# Shaping a minibinder against an ASCH domain protein

The target is an ASCH domain-containing protein from Nonomuraea, possibly a single domain of it: MWGRIDGLRVLELGMPGEQRIWLTDLVLSGAKTATAGLLELDYVAEGEPLEHVGERLVLVNDGGSRAALVEVVGVEQVPFGAVSWEFAQAEGEGFRSVGHWREVHGRYWAGLGHEVTDSSTVVCLTFRLVTPG

The starting design is an 88-residue minibinder: QLKELSDDGPYLFLALTKEGDNVRWSANFWDKDYNSLQKRGVVPVSEVDKLIEELKELAKKELGGEPEEVEKVPKSENQLVKVFEVKQ

Predicted structure:
Amino acid sequence: MWGRIDGLRVLELGMPGEQRIWLTDLVLSGAKTATAGLLELDYVAEGEPLEHVGERLVLVNDGGSRAALVEVVGVEQVPFGAVSWEFAQAEGEGFRSVGHWREVHGRYWAGLGHEVTDSSTVVCLTFRLVTPG
Amino acid sequence: QLKELSDDGPYLFLALTKEGDNVRWSANFWDKDYNSLQKRGVVPVSEVDKLIEELKELAKKELGGEPEEVEKVPKSENQLVKVFEVKQ
Repeated sequence: MWGRIDGLRVLELGMPGEQRIWLTDLVLSGAKTATAGLLELDYVAEGEPLEHVGERLVLVNDGGSRAALVEVVGVEQVPFGAVSWEFAQAEGEGFRSVGHWREVHGRYWAGLGHEVTDSSTVVCLTFRLVTPG
Repeated sequence: QLKELSDDGPYLFLALTKEGDNVRWSANFWDKDYNSLQKRGVVPVSEVDKLIEELKELAKKELGGEPEEVEKVPKSENQLVKVFEVKQ
């Protein structure tokens, strides 16, 4: 079950530590407007429903403190093998291609113990910054 | 919009955001195997050119080649993305 701050669900990006710090800064700068989750890992296993358009989430720093408020502008369930270039570049991490996005995310999820296939369901979340930190 | 690249070479991805008199920056140094070195910070607007040269020098050191800017994409009035391919 995800965290809540002031009744809003928490958005945690990446692994704790340097990755989370860096990804959070990308959102604060406006460079990152999208993030990917795995339906089975991040939603079903946690007992959490999908986000909805207009939902506000609390982006948190590495220590769990509030960094910003974001508003969901899109939620799509997409097979891992069908994630678009438009989404990959919106993640703001500098992916050069869909193949690059797939390799990095496959490694990330495998490192968490979750082997993905082309048919694994990715939740493609897009958002905008509401209150910059 | 950024172009989707098919090149396997290393590159530097740089995002710059003007925040008043400062620029927040995020850099990702990608090698040919998709490993990443990530750097971030804030500099005064007057120091952005110096920062970019320092990041290009770091790219030479970490990625083993000469960085060449291949893409510059304004994302908003205050936000710019630059991509440098690093070639031997």

The target site has two main parts. One is a helix bearing Trp22, Asp25, Leu26 and Ser29, followed by a loop at Gly30 and Ala31. The other is the loop from Gly92 to Ser97, flanked by helices bearing Trp85 and Gln89 on one side and His100, Glu103 and Arg107 on the other. The binder meets these with its N-terminal loop and several strands.

All structures and binding outcomes here are computed, not measured. Each candidate is made from, and compared with, the current lead, which at first is the starting design.

## The N-terminal loop and the strand contacts

The first candidate puts isoleucine in place of Leu2, tryptophan in place of Asp7 and phenylalanine in place of Asn28. On the target, Leu2 contacts Trp85 and Gln89, the Asp7 backbone bonds to Arg96, and Asn28 touches Trp22 and the Glu93 backbone. This variant is dropped, as it is predicted to bind far worse. It has no reliable pose, and no single mutation can be blamed.

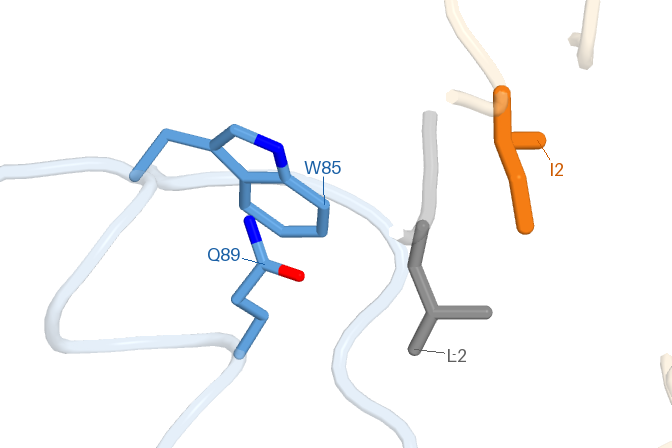
Isoleucine in place of Leu2, overlaid on the earlier pose, with the old side chain gray, the new one orange, and target Trp85 and Gln89 blue. Each close-up shows one of several predicted models, with close polar atoms joined by dashes; the discussion ignores those that don't recur across predictions.

Next comes valine in place of Thr17, a first-strand residue that rests against target Ser29 and hydrogen-bonds to its backbone. The mutation is predicted to be neutral for binding and is not kept. Valine loses the bond but retains the packing, which may suffice here.

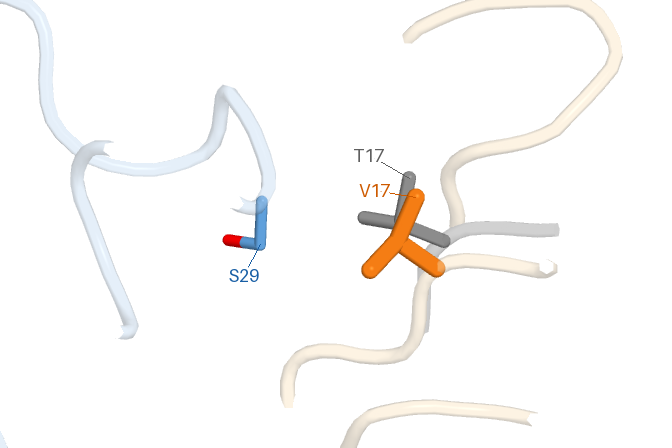
Valine in place of Thr17, beside target Ser29.

On the third strand, glutamine in place of Tyr34 removes a ring lying against target Arg96, His100 and Glu103. As a variant of the current lead, this is a far weaker predicted binder. It cannot be placed with confidence, so the value of the ring's broad surface is only an inference.

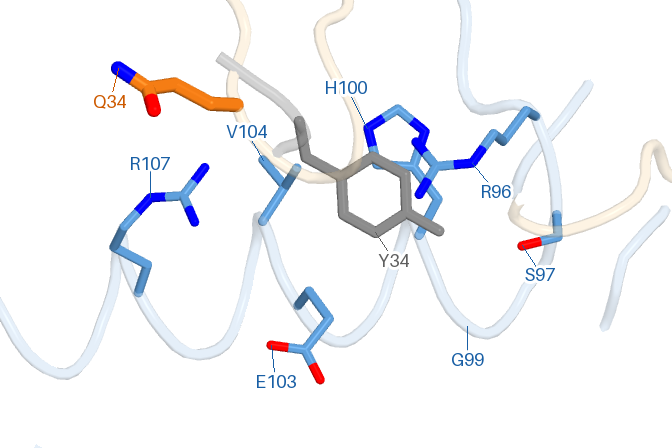
Glutamine in place of Tyr34, near target Arg96, His100 and Glu103.

Another candidate combines valine in place of Glu4, tyrosine in place of Phe13 and methionine in place of Thr17. Glu4 touches target Trp85 and Ser97 and bonds to the Val98 backbone; Phe13 covers target Gly92 to Gly94; Thr17 meets target Ser29. Together, the mutations reduce predicted binding. Val4 keeps only Trp85, Tyr13 leaves Gly92, and Met17 packs without a hydrogen bond. Any of these losses could contribute.

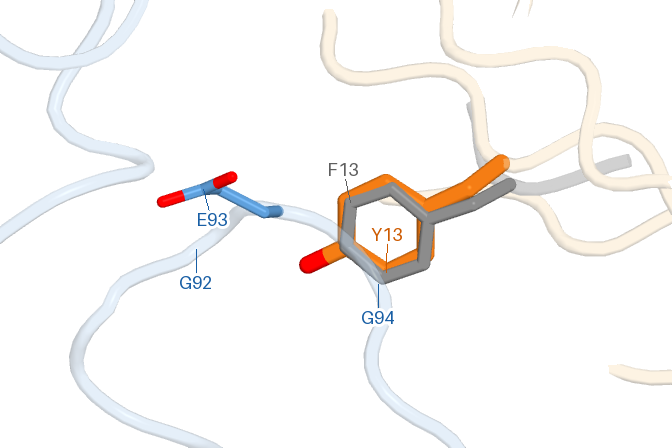
Tyrosine in place of Phe13, beside target Gly92, Glu93 and Gly94.

Serine in place of Leu2 shortens a side chain that leans on target Gln89. All told, this variant is expected to bind more weakly. Its backbone bonds to target Trp85 and Gln89 survive, so the lost packing is the likely cost.

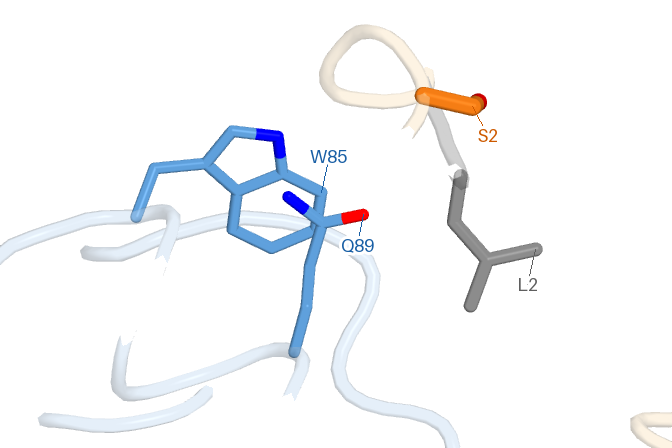
Serine in place of Leu2, beside target Trp85 and Gln89.

Tyrosine in place of Phe13 is now evaluated alone, adding a hydroxyl to the ring over target Gly92 to Gly94. This binder is predicted to bind about as strongly as the current lead, which stays. Contact with Gly92 again disappears, apparently at little cost, suggesting that the earlier triple's decline involves position 4 or 17.

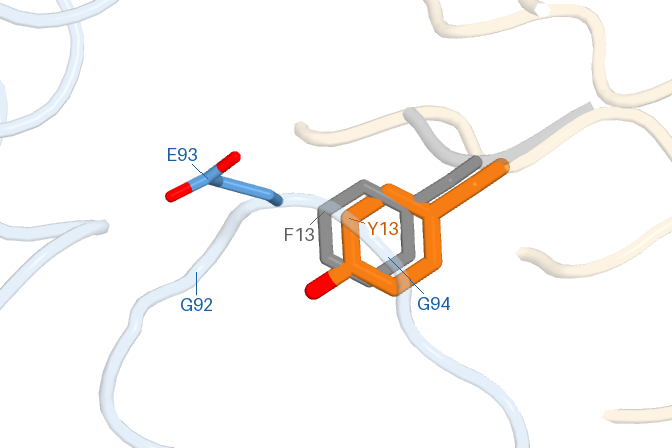
Tyrosine in place of Phe13, with target Gly92 to Gly94.

## Around target Trp22, Ser29 and Arg96

Aspartate in place of Thr17 brings a negative charge to the contact with target Ser29. The variant is dropped, with far worse predicted binding and no dependable pose. A carboxylate is costly to strip of water, which may explain why it fares worse than valine.

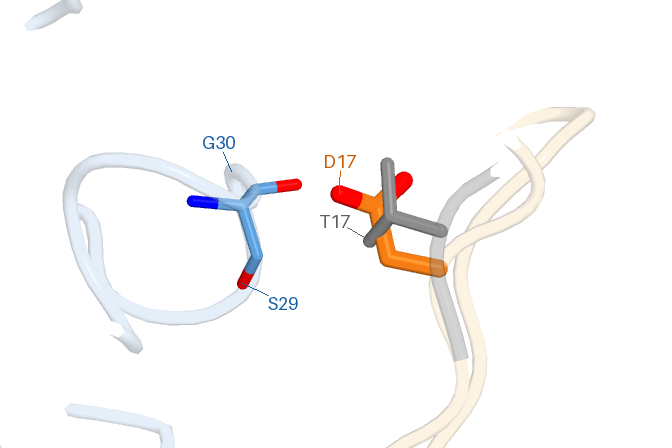
Aspartate in place of Thr17, near target Ser29 and Gly30.

Histidine in place of Asn28 alters a second-strand residue that touches target Trp22 and bonds to the Glu93 backbone. Applied to this binder, it is predicted to be highly detrimental. Histidine keeps both interactions and adds packing against Glu93, so the contacts do not explain the result.

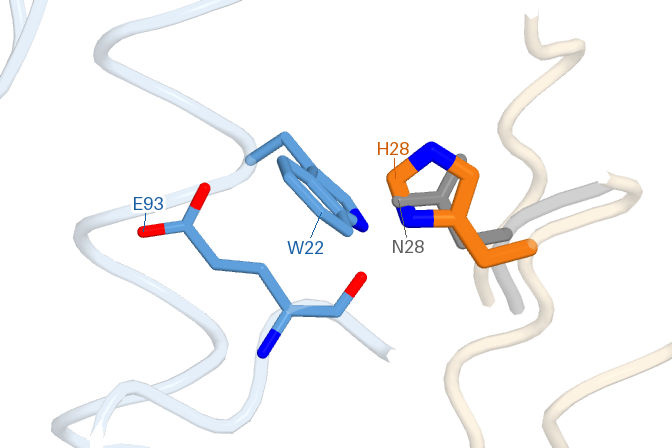
Histidine in place of Asn28, with target Trp22 and Glu93.

Alanine in place of Lys3 comes with valine in place of Lys39. Lys3 only grazes target Trp85 and Arg96, and Lys39 brushes target Trp22. The result is a far weaker predicted binder than the current lead, with an uncertain placement. Such light contacts do not account for this; altered charge or folding might.

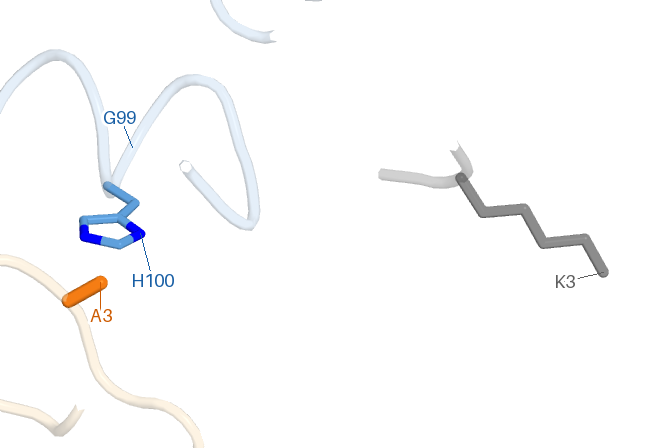
Alanine in place of Lys3, overlaid on the earlier pose, with target Gly99 and His100.

The next pair is serine in place of Asp8, whose backbone bonds to target Arg96, and lysine in place of Tyr34, the ring against target Arg96, His100 and Glu103. In this binder, the pair sharply reduces predicted binding. No trustworthy pose emerges. Losing the ring is a plausible cause, but is not isolated here.

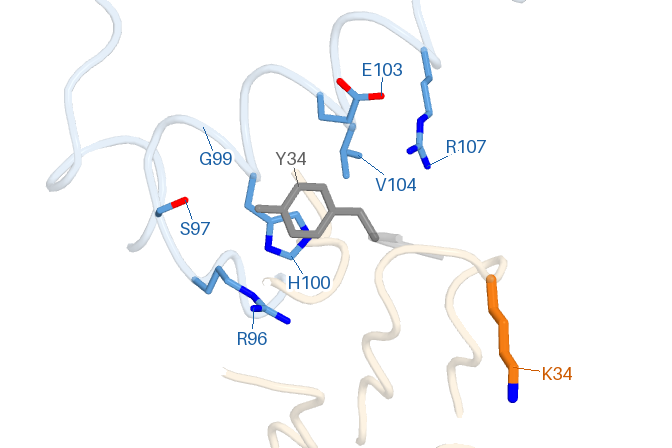
Lysine in place of Tyr34, overlaid on the earlier pose, near target Arg96, His100 and Glu103.

Serine in place of Glu4 is paired with leucine in place of Gln79. Glu4 contacts target Trp85, Ser97 and Val98, while Gln79, on the fifth strand, touches target Ala31 and bonds to the Ser29 backbone. All told, the variant is predicted to bind more strongly, and it becomes the current lead. Ser4 keeps Trp85 and bonds to the target's Arg96 backbone, and Leu79 keeps Ala31. Binder Arg24 and Asn35 also gain contacts with target Leu28 and Arg107, respectively. Leucine may suit the nonpolar alanine, though neither mutation can take sole credit.

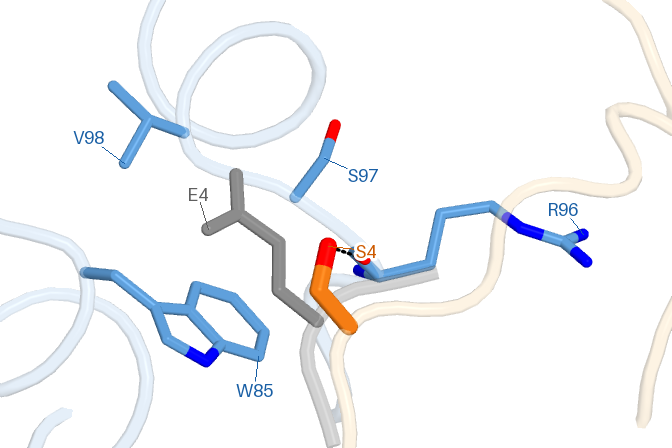
Serine in place of Glu4, with target Trp85, Arg96, Ser97 and Val98.

## Strands facing the target helices

Phenylalanine in place of Tyr34 is evaluated with tryptophan in place of Arg40. Tyr34 now rests on target His100 and Glu103; Arg40 lies along target Ile21 and Trp22 and forms a salt bridge with Asp25. This binder is predicted to bind more weakly than the current lead. Phe34 preserves the ring contacts and Trp40 reaches target Glu18, but the salt bridge goes, as do binder backbone bonds to Trp22. The added packing probably cannot repay these polar losses.

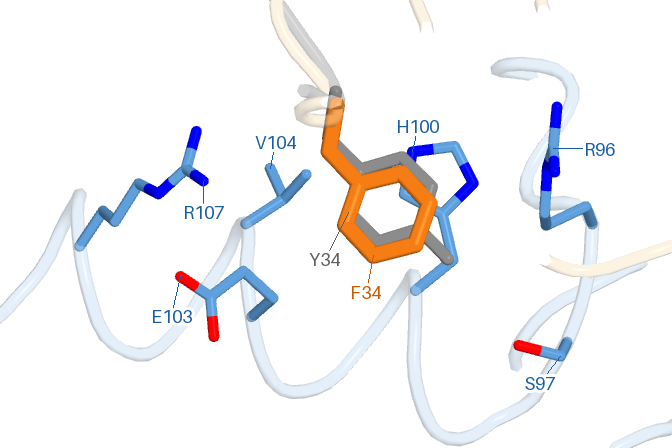
Phenylalanine in place of Tyr34, near target Arg96, His100 and Glu103.

Valine in place of Thr17 returns, again removing the hydroxyl that bonds to target Ser29. The variant is dropped, as it is predicted to bind worse. Valine still touches Ser29, but binder Arg24 loses target Leu28, a contact the starting design lacks. That may be why a previously neutral mutation now carries a cost.

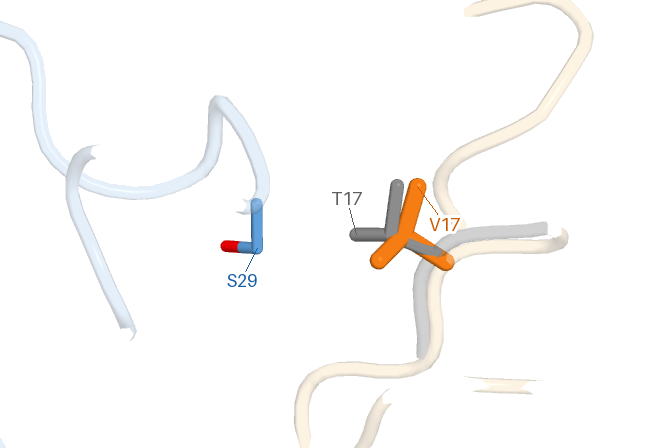
Valine in place of Thr17, with target Ser29.

One candidate carries tryptophan in place of Ser4, glutamine in place of Asn35 and threonine in place of Leu79. On the target, Ser4 contacts Trp85 and Arg96, Asn35 bonds to Arg107, and Leu79 touches Ala31. This variant of the current lead is a far weaker binder by prediction. Its pose is unresolved, and crowding by tryptophan is only one possible cause.

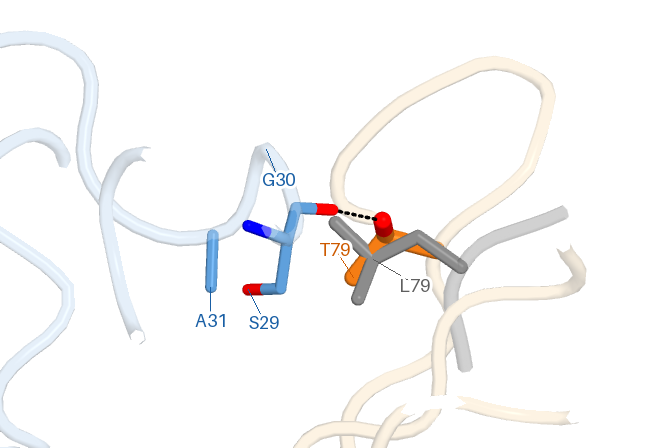
Threonine in place of Leu79, near target Ser29, Gly30 and Ala31.

## The target's Trp85 patch and Trp22 helix

Glutamate in place of Ser4 is combined with leucine in place of Gln38 and glutamate in place of Leu79. Ser4 meets target Trp85 and Arg96, Gln38 target Trp22, and Leu79 target Ala31. In this binder, the set leaves predicted binding about the same and is not kept. Glu4 recovers its original contacts, Leu38 adds target Gln19, and Glu79 shifts to target Gly30. Gains and losses may cancel.

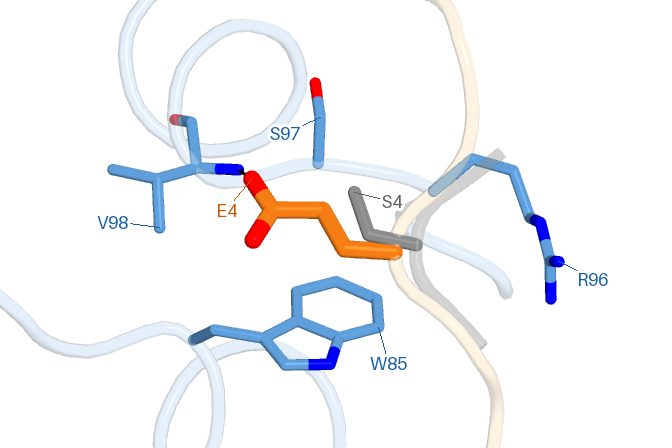
Glutamate in place of Ser4, with target Trp85, Arg96, Ser97 and Val98.

A related candidate has glutamate in place of Ser4, proline in place of Ser6 and leucine in place of Gln38. Ser4 and Gln38 start with the contacts just described, and Ser6 has no steady partner. All told, this variant is expected to bind more strongly, and it becomes the current lead. Glu4 and Leu38 make the same contacts as in the previous candidate, while Pro6 has no lasting contact. The comparison points to proline stiffening the loop, to the retention of Leu79, or to both.

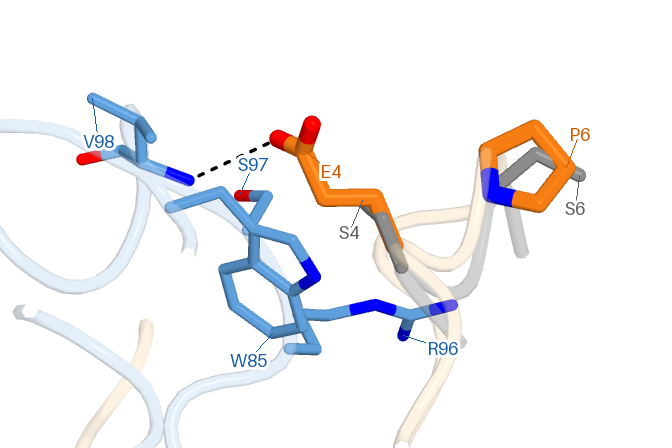
Glutamate in place of Ser4 and proline in place of Ser6, with target Trp85 and Arg96 to Val98.

Aspartate in place of Leu5 is evaluated with glutamine in place of Tyr34. Leu5 lies against target Arg96 and pairs with its backbone, and Tyr34 covers target His100 and Glu103. This binder is predicted to bind more weakly than the current lead. Gln34 keeps both partners, but Asp5 merely skims target Ser97, and binder Leu2 loses its backbone bonds to the target. A loosened N-terminal loop is a likely contributor.

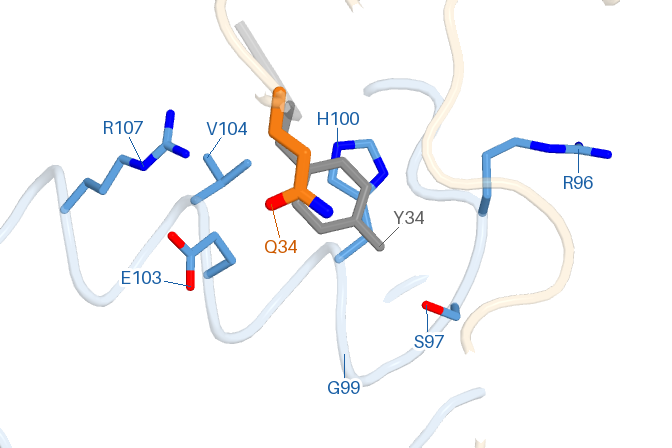
Glutamine in place of Tyr34, near target His100, Glu103 and Arg107.

Histidine in place of Ser26 enlarges a second-strand residue touching target Trp22 and Leu26. This variant is a keeper, predicted to bind better. His26 retains both contacts, packs against target Asp25, and hydrogen-bonds to Asp25 and the Leu26 backbone. The ring probably helps by filling space while supplying polar partners. Elsewhere, binder Lys75 and Glu85 engage target Gln89 and Arg96, respectively, although binder Thr17 loses its hydrogen bond.

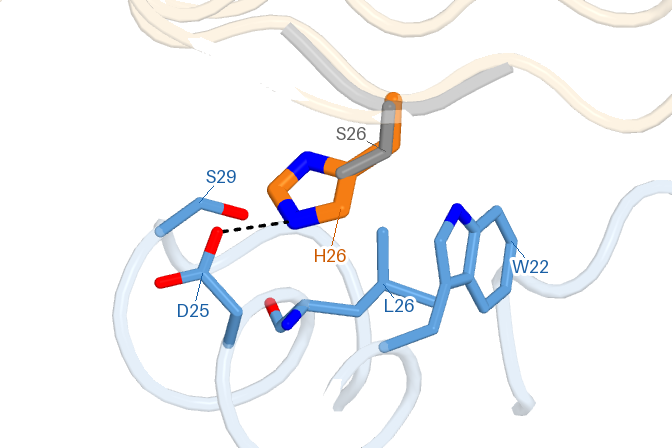
Histidine in place of Ser26, with target Trp22, Asp25, Leu26 and Ser29.

## The whole interface

This last candidate is the best overall: QLKELPDDGPYLFLALTKEGDNVRWHANFWDKDYNSLLKRGVVPVSEVDKLIEELKELAKKELGGEPEEVEKVPKSENLLVKVFEVKQ

It differs from the start by Pro6, His26, Leu38 and Leu79, with Glu4 restored. It is predicted to bind far better than the starting design, through a confidently modelled interface.

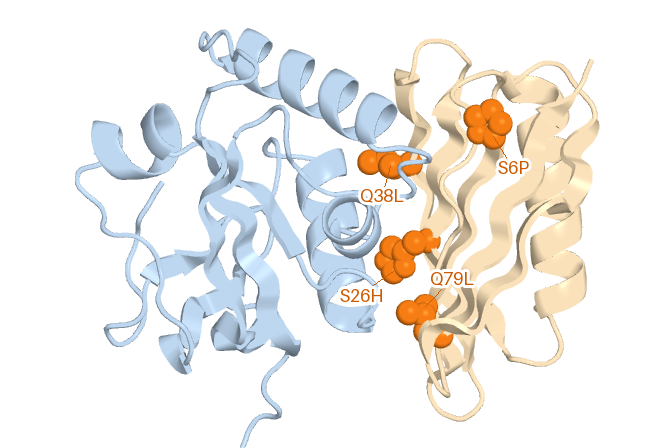
The final complex, with the target pale blue, the binder pale orange and the side chains that differ from the start as orange spheres.

Along the target's Trp22 helix, the predictions favor polar partners for Asp25, namely binder His26 and Arg40 alongside Arg24. Leucines at binder positions 38 and 79 suit the neighboring surface, though neither is tested alone. Position 17 does best with small, uncharged threonine, and position 28 with asparagine rather than a ring.

Around the target's Gly92 to Ser97 loop and His100, the favored designs retain binder aromatics Tyr11, Phe13, Trp30 and Tyr34. They also keep Leu2 and Leu5 in an N-terminal loop whose backbone bonds to target Trp85, Gln89 and Arg96.

The predictions argue against aspartate at binder position 17, serine at position 2 and losing the ring at position 34. Less directly, they warn against aspartate at position 5, trading the Arg40 salt bridge for bulk, and removing Lys3 and Lys39 together.